# Shaping a minibinder against a Sporosarcina transcriptional regulator

The target is a transcriptional regulator from Sporosarcina, or possibly one domain of it. Its binding site is a helical surface where tyrosines lie among glutamines, small hydrophobic residues and charged groups.

Target sequence: MQTSTIEDTFEQIYIQLVKFSEKIQVIQNLSYRITGKLQEPLPKQWTAFNHFFNSGMYYHYRCQGYVECLLVTDAYSSDSINIWINELVYPAAENFTQAMMYFEQIESTADIIKLQEFATVKQQMKEFQQIAMLIIQYANQLNTTTPPFKM

The binder has 94 residues and meets this surface mainly through its first two helices.

Starting sequence: RRKELREAILLGRLNMMIFLVRQTLGLSSKDAVLFDDLVEESKEEIAFEKAMEKYLESDDDDDEEELEKVFEKLLKAIVKIGKKVKKKSKKKKK

In silico complex, binder last:
């Protein structure tokens, strides 16, 4: 395995964060389309999914911005990296994990599962999870202060 | 490699701006879909895509400068589109 600099590592992390952002935007657009087609009251699991997905997005975009700042300033201290991991990556991962739990609980007889957009979200979730696992793996490898995130 | 990172930085900023506009304006689900469609169809988005393709194929500093100018215009357009969608939403609710 070729040795890479910490800068090279964070460049690759940033590329993955942007791919993750693209997937987030696809899923969020589909989520808006689905919500617009549903009658009130919305399924409870759908509401909870969107709540935690939105919270995960807030942490993710802060995560992305933080890494851009590291790349621009070249300030790769252990403290900076562990702040990024513990205050941004892991909270994003926790919220997306909750979102996925509620997404999987959506009843098979609910009107939402009949929508084509729902089938597309299910498909997109697989790629979303693959990228999320990659980002978490980077964070776990770089973490020097706390237990690694349980995948 | 350097161009791949530059592409990622601009796409990351674009995605973040779209997110921030949706959240700051509190767009409803229907308005968010309209907003997304209008951004994707905009002349500024089309121009950005073309400028990015040219930048990726070129070593010319003029192409990088043009990409930056087009990107700035796109960010401004996203804000204007979001405000326009929000304004139309308020009229429909009356």
């Amino acid at each position: 395995m070729q040795t890479s600099t910490i800068e090279d590592t964070f460049e690759q992390i940033y590329i993955q964060l942007v791919k993750f952002s693209e997937k987030i935007q696809v899923i969020q657009n589909l989520s808006y389309r689905i919500t617009g087609k549903l009658q009130e009251p919305l399924p409870k699991q759908w509401t909870a999914f969107n709540h935690f997905f939105n919270s995960g997005m807030y942490y993710h975009y802060r995560c992305q911005g933080y890494v851009e700042c590291l790349l621009v300033t070249d300030a790769y201290s252990s403290d900076s990296i562990n702040i990024w991991i513990n205050e941004l990556v892991y909270p994003a991962a926790e919220n997306f994990t909750q979102a996925m739990m509620y997404f999987e609980q959506i009843e098979s007889t609910a009107d939402i599962i009949k929508l084509q957009e729902f089938a597309t979200v299910k498909q997109q979730m697989k790629e979303f999870q693959q990228i999320a696992m990659l980002i978490i793996q980077y964070a776990n490898q770089l973490n020097t202060t706390t237990p690694p995130f349980k995948m | 490699r350097r161009k791949e990172l530059r592409e990622a930085i601009l796409l990351g900023r674009l995605n973040m701006m779209i997110f921030l506009v949706r959240q700051t304006l509190g767009l409803s689900s229907k308005d968010a879909v309209l907003f997304d469609d209008l951004v994707e169809e905009s002349k500024e988005e089309i121009a950005f895509e073309k400028a990015m393709e040219k930048y990726l194929e070129s070593d010319d500093d003029d192409d990088e400068e043009e990409l930056e100018k087009v990107f700035e215009k796109l960010l401004k357009a996203i804000v204007k589109i979001g405000k326009k969608v929000k304004k139309k939403s308020k009229k429909k609710k009356k």

Every structure and binding effect described here is computed rather than measured. Each variant is compared with its parent, the best design so far, and all mutations are in the binder.

## Asn15→Gln

Asn15, in helix 1, rests against target Ser21 and Gln25, with a backbone hydrogen bond to the latter. Once glutamine is introduced, the design becomes a weaker predicted binder.

The longer amide keeps these contacts and adds a hydrogen bond to the backbone of target Val18, so the contacts do not explain the decline. The parent stays.

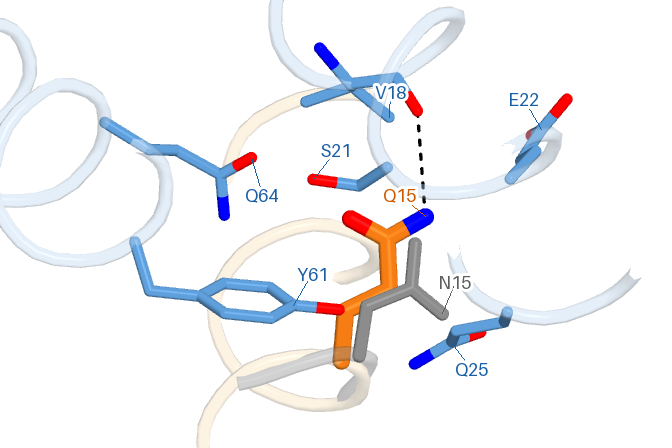
Asn15→Gln near target Val18, Ser21 and Gln25, with the old side chain gray, the new one orange and target residues blue. In every panel, a dashed line is a polar contact in that particular model; the text counts only contacts that most of the models share.

## Val33→Ile

Val33, in helix 2, lies against target Tyr32 and Arg33. Relative to the parent, the isoleucine variant is predicted to bind worse.

Ile33 touches the same pair, but binder Ser29 loses contact with target Thr35. The extra methyl group may shift how helix 2 sits, and valine is retained.

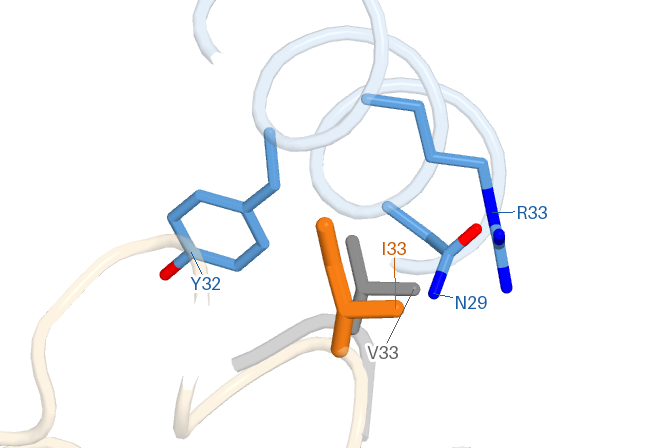
Val33→Ile beside target Asn29, Tyr32 and Arg33.

## Ile18→Asn + Arg22→Phe

In helix 1, Ile18 grazes target Gln25, and Arg22 leans on target Tyr32. The takeaway for this pair is that predicted binding deteriorates.

Asn18 remains marginal, while Phe22 leaves Tyr32 and only brushes target Gln28. Binder Arg1 also loses its salt bridge to target Asp8, and binder Ser29 its contact with target Thr35. Neither mutation can be blamed alone, and both are dropped.

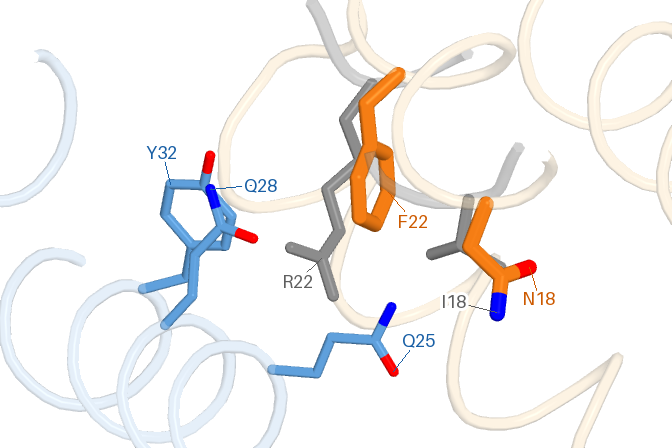
Ile18→Asn + Arg22→Phe with target Gln25, Gln28 and Tyr32.

## Asp36→Phe

Asp36, in helix 2, hydrogen-bonds to target Asn29. For this binder, phenylalanine greatly helps predicted binding.

The ring packs against target Asn29 and Tyr32, while binder Arg22 gains contact with target Gln28 and a hydrogen bond to Tyr32. An aromatic ring probably covers this patch better than a carboxylate, which is costly to withdraw from water. This variant becomes the parent.

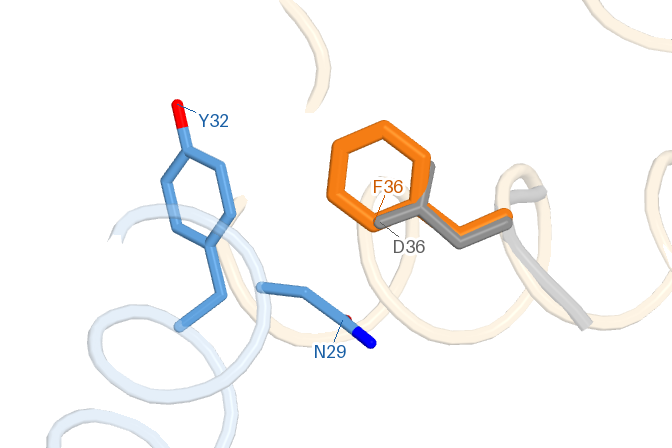
Asp36→Phe beside target Asn29 and Tyr32.

## Glu4→Leu + Arg13→Lys

In helix 1, Glu4 touches target Ile15, and Arg13 forms a salt bridge with target Glu68. Under these mutations, the modelled interface becomes much weaker.

Leu4 finds no lasting partner, although Lys13 keeps the salt bridge. The hydrogen bond from binder Arg22 to target Tyr32 disappears, as does the contact of binder Ser29 with target Thr35. Either mutation could be responsible, and neither is kept.

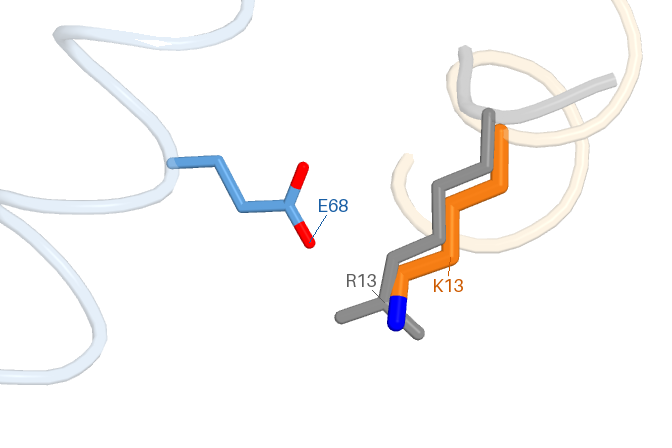
Arg13→Lys beside target Glu68.

## Arg13→His + Val33→Ile

Arg13 pairs with target Glu68, while Val33 meets target Tyr32 and Arg33. Introduce histidine and isoleucine, and the result is a steep decline in predicted binding.

His13 touches and hydrogen-bonds to Glu68, but the salt bridge is gone, as expected for a mostly neutral side chain. Ile33 keeps its neighbours, and binder Ser29 again leaves target Thr35. The lost charge pair may add to the penalty seen earlier with isoleucine alone. The parent stays.

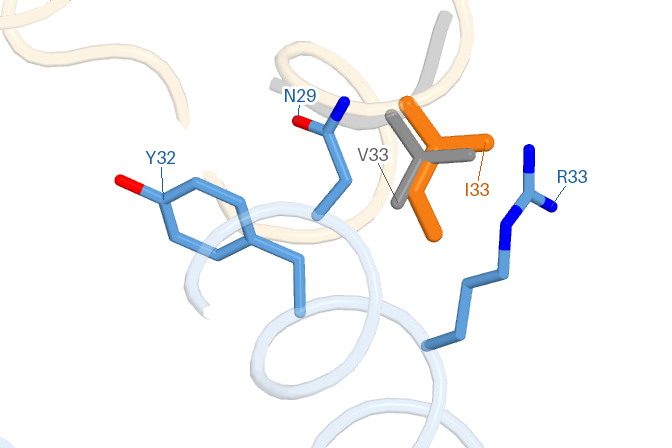
Val33→Ile with target Asn29, Tyr32 and Arg33.

## Met16→Arg

Met16, in helix 1, rests on target Tyr61. Once arginine is introduced, the design becomes a tighter predicted binder.

Arg16 lies along target Tyr61, Gln64 and Gly65, hydrogen-bonds to Tyr14 and Gln64, and forms a salt bridge with Glu68. Its long stem apparently preserves methionine's packing while its charged tip engages the polar surroundings, outweighing a lost backbone hydrogen bond from binder Gly12 to target Gln64. This variant becomes the parent.

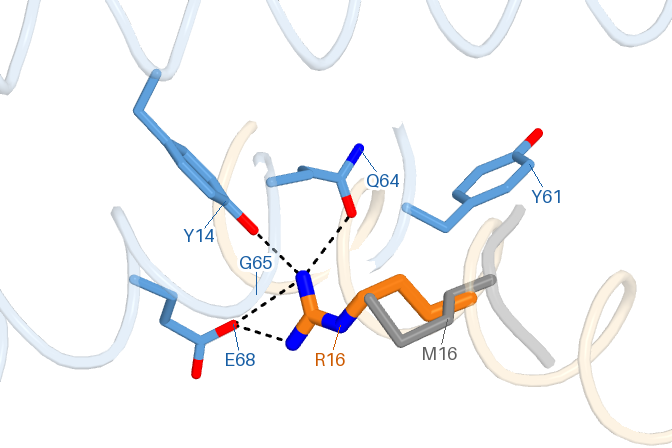
Met16→Arg among target Tyr14, Tyr61, Gln64, Gly65 and Glu68.

## Leu11→Asn + Phe36→Leu

Leu11, in helix 1, skims target Val18 and Glu22, and Phe36 covers target Asn29 and Tyr32. Relative to the parent, this variant is expected to bind worse.

Asn11 stays peripheral, and Leu36 keeps Asn29 but loses Tyr32. Binder Arg16 loses its hold on target Tyr14 and Gln64, while binder Gly12 regains its bond. Removing the ring is a plausible cause, though the pairing leaves this uncertain. Both mutations are discarded.

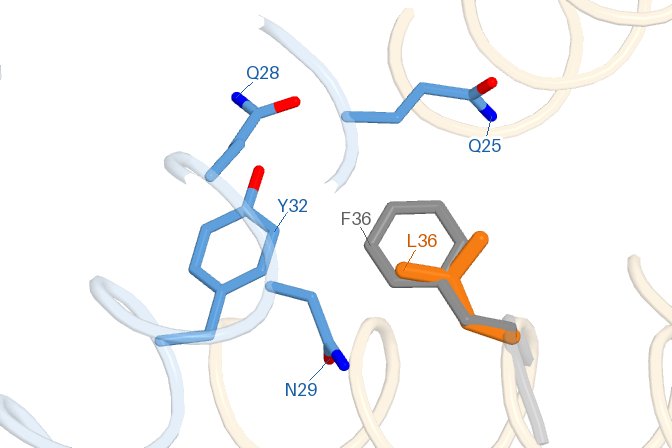
Phe36→Leu near target Gln28, Asn29 and Tyr32.

## Leu20→Tyr

Leu20, in helix 1, has no persistent contact with the target. The takeaway for tyrosine is that predicted binding holds steady.

Tyr20 finds no partner either, which probably explains the indifference. Leucine stays.

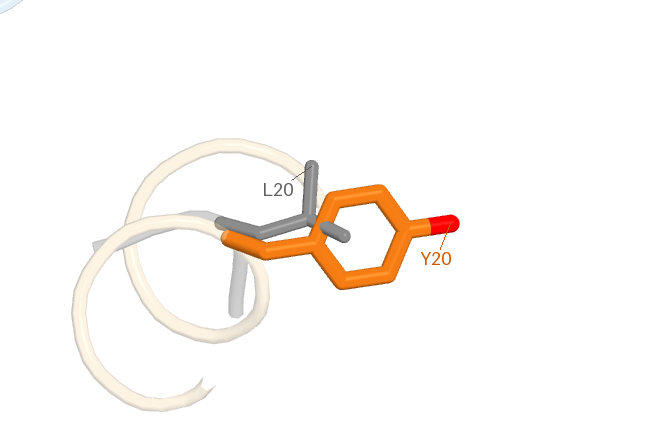
Leu20→Tyr, with no target residue close enough to draw.

## Val70→Ile

Val70 sits in helix 4, off the interface. For this binder, isoleucine is predicted to be binding-neutral.

Ile70 likewise does not engage the target, so its added bulk presumably matters little. The parent is unchanged.

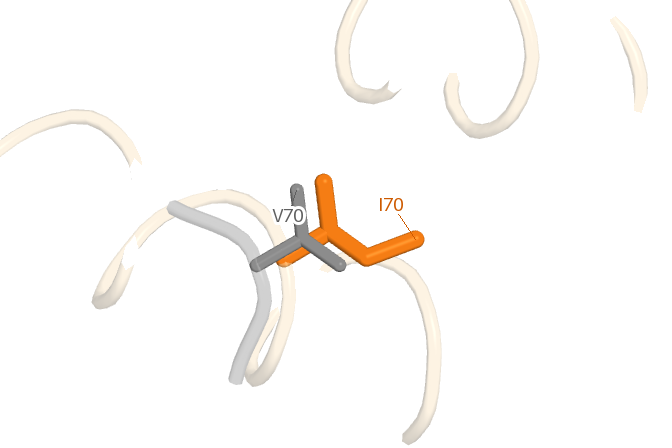
Val70→Ile, with no target residue near enough to show.

## Arg16→Val

Arg16 connects target Tyr14, Tyr61, Gln64, Gly65 and Glu68. With valine in its place, the modelled interface becomes far weaker.

Val16 merely grazes Tyr61 and Gln64. Binder Gly12 and Asn15 recover backbone hydrogen bonds to target Gln64 and Gln25, respectively, but these seemingly cannot replace arginine's reach and charge. Arginine is retained.

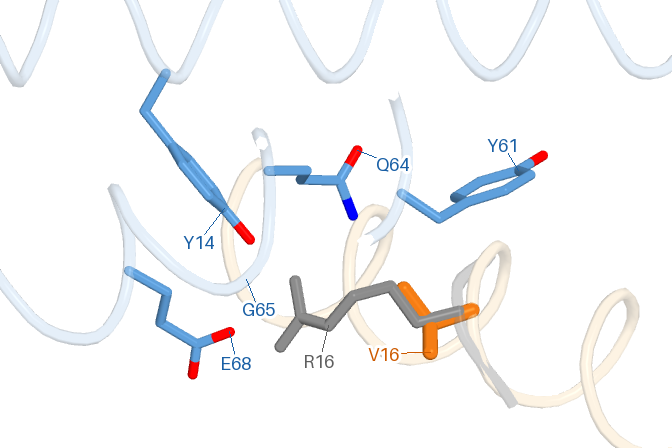
Arg16→Val among target Tyr14, Tyr61, Gln64 and Glu68.

## Arg16→His

The same arginine supplies packing, hydrogen bonds and a salt bridge around target Gln64 and Glu68. Introduce histidine, and what follows is a decline in computed binding.

His16 packs only against target Tyr61, probably being too short and too weakly charged to rebuild the network. Binder Gly12 regains its bond, but binder Glu4 leaves target Ile15. The parent stays.

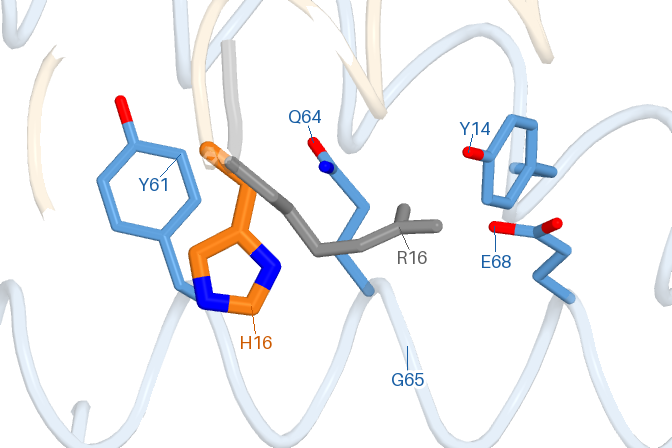
Arg16→His among target Tyr14, Tyr61, Gln64 and Glu68.

## Leu5→Val

Leu5, early in helix 1, touches target Glu11. Once valine is introduced, predicted binding is neither tighter nor weaker.

Val5 keeps that contact, and binder Leu11 settles against target Val18. The smaller side chain appears sufficient, but it is not carried forward.

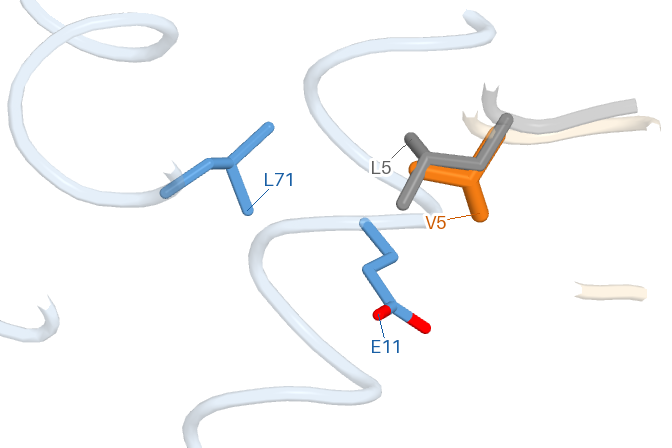
Leu5→Val near target Glu11 and Leu71.

## Leu11→Trp + Arg16→Ala

Leu11 lightly touches target Val18 and Glu22, while Arg16 spans the patch around target Gln64. Relative to the parent, this variant is predicted to bind far worse.

Trp11 only brushes Val18, and Ala16 retains just target Tyr61. Again binder Gly12 regains its bond and binder Glu4 loses its contact. The other replacements at position 16 point to the missing arginine, although tryptophan may contribute. Neither mutation is kept.

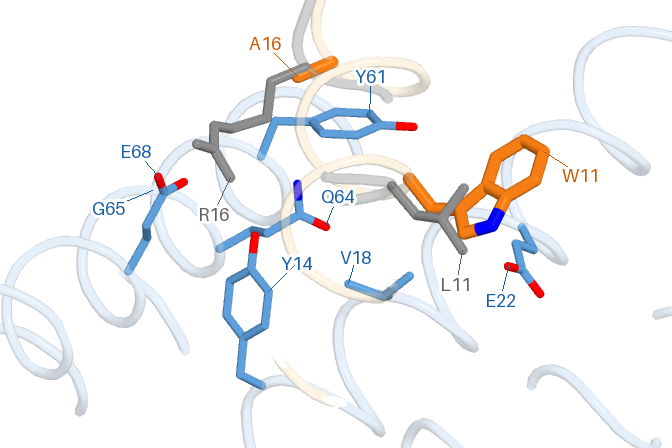
Leu11→Trp + Arg16→Ala with target Val18, Glu22, Tyr61, Gln64 and Glu68.

## Ser29→Ala

Ser29, in helix 2, lies against target Tyr32. The takeaway for alanine is that computed binding is essentially unchanged.

Ala29 preserves the contact, suggesting that the hydroxyl is dispensable. Binder Glu4 leaves target Ile15 at no evident cost. Serine stays.

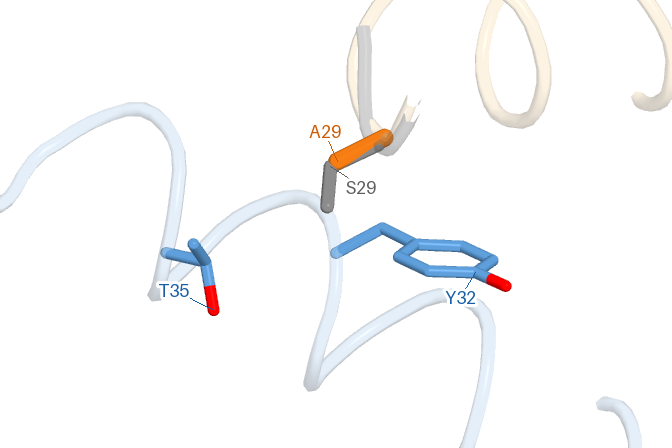
Ser29→Ala beside target Tyr32 and Thr35.

## Asn15→Gln + Arg22→Ile

In this parent, Asn15 touches target Ser21 and hydrogen-bonds to Gln25, while Arg22 rests on target Gln28 and Tyr32. For this binder, the pair helps predicted binding.

Gln15 packs against target Val18, Ser21 and Gln25. It hydrogen-bonds to Ser21, Gln64 and the Val18 backbone, and makes a backbone hydrogen bond to Gln25. Ile22 only skims arginine's former partners, but binder Leu11 and Phe36 gain contacts with target Val18 and Gln28, respectively.

Glutamine's richer network may contribute. However, it was unfavorable alone in the starting design, so any benefit may depend on Ile22 or on the mutations adopted since. Both changes are kept.

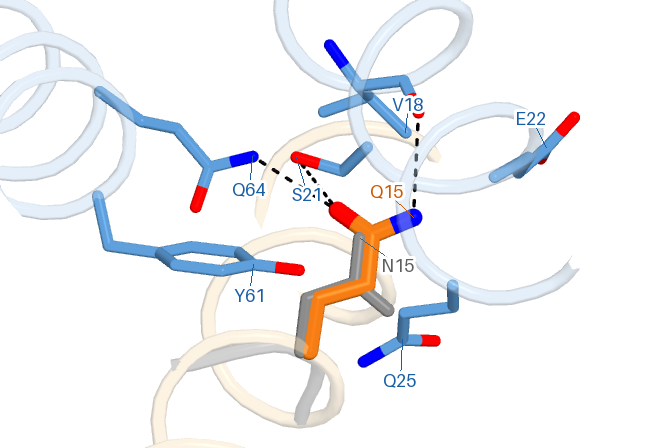
Asn15→Gln among target Val18, Ser21, Gln25 and Gln64.

## Asn15→Gln + Met16→Arg + Arg22→Ile + Asp36→Phe

The best design combines these four mutations. It is predicted to bind far better than the starting design, and its interface is modelled with confidence.

Final sequence: RRKELREAILLGRLQRMIFLVIQTLGLSSKDAVLFFDLVEESKEEIAFEKAMEKYLESDDDDDEEELEKVFEKLLKAIVKIGKKVKKKSKKKKK

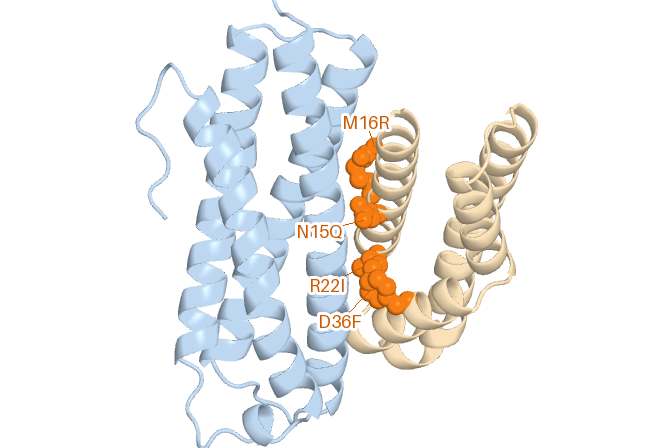
The final complex, with the target pale blue, the binder pale orange and side chains that differ from the start as orange spheres.

## What this target wants from a binder

The predictions most clearly favor two binder residues: a long, positive arginine at position 16, reaching target Tyr14, Gln64 and Glu68, and an aromatic phenylalanine at 36, covering target Asn29 and Tyr32. With those present, they favor glutamine at 15 together with isoleucine at 22.

Around these, the model retains salt bridges from binder Arg13 to target Glu68 and from binder Asp37 to target Arg33. Binder Phe19 lies against target Met57, Tyr58 and Tyr61, although neither it nor Asp37 is tested by mutation.

The predictions disfavor shorter side chains at binder position 16 and isoleucine at 33. Replacing Arg13 or putting leucine at 36 also looks unfavorable, though only paired mutations support this. Small trims at 5 and 29, and substitutions off the interface at 20 and 70, offer no predicted gain.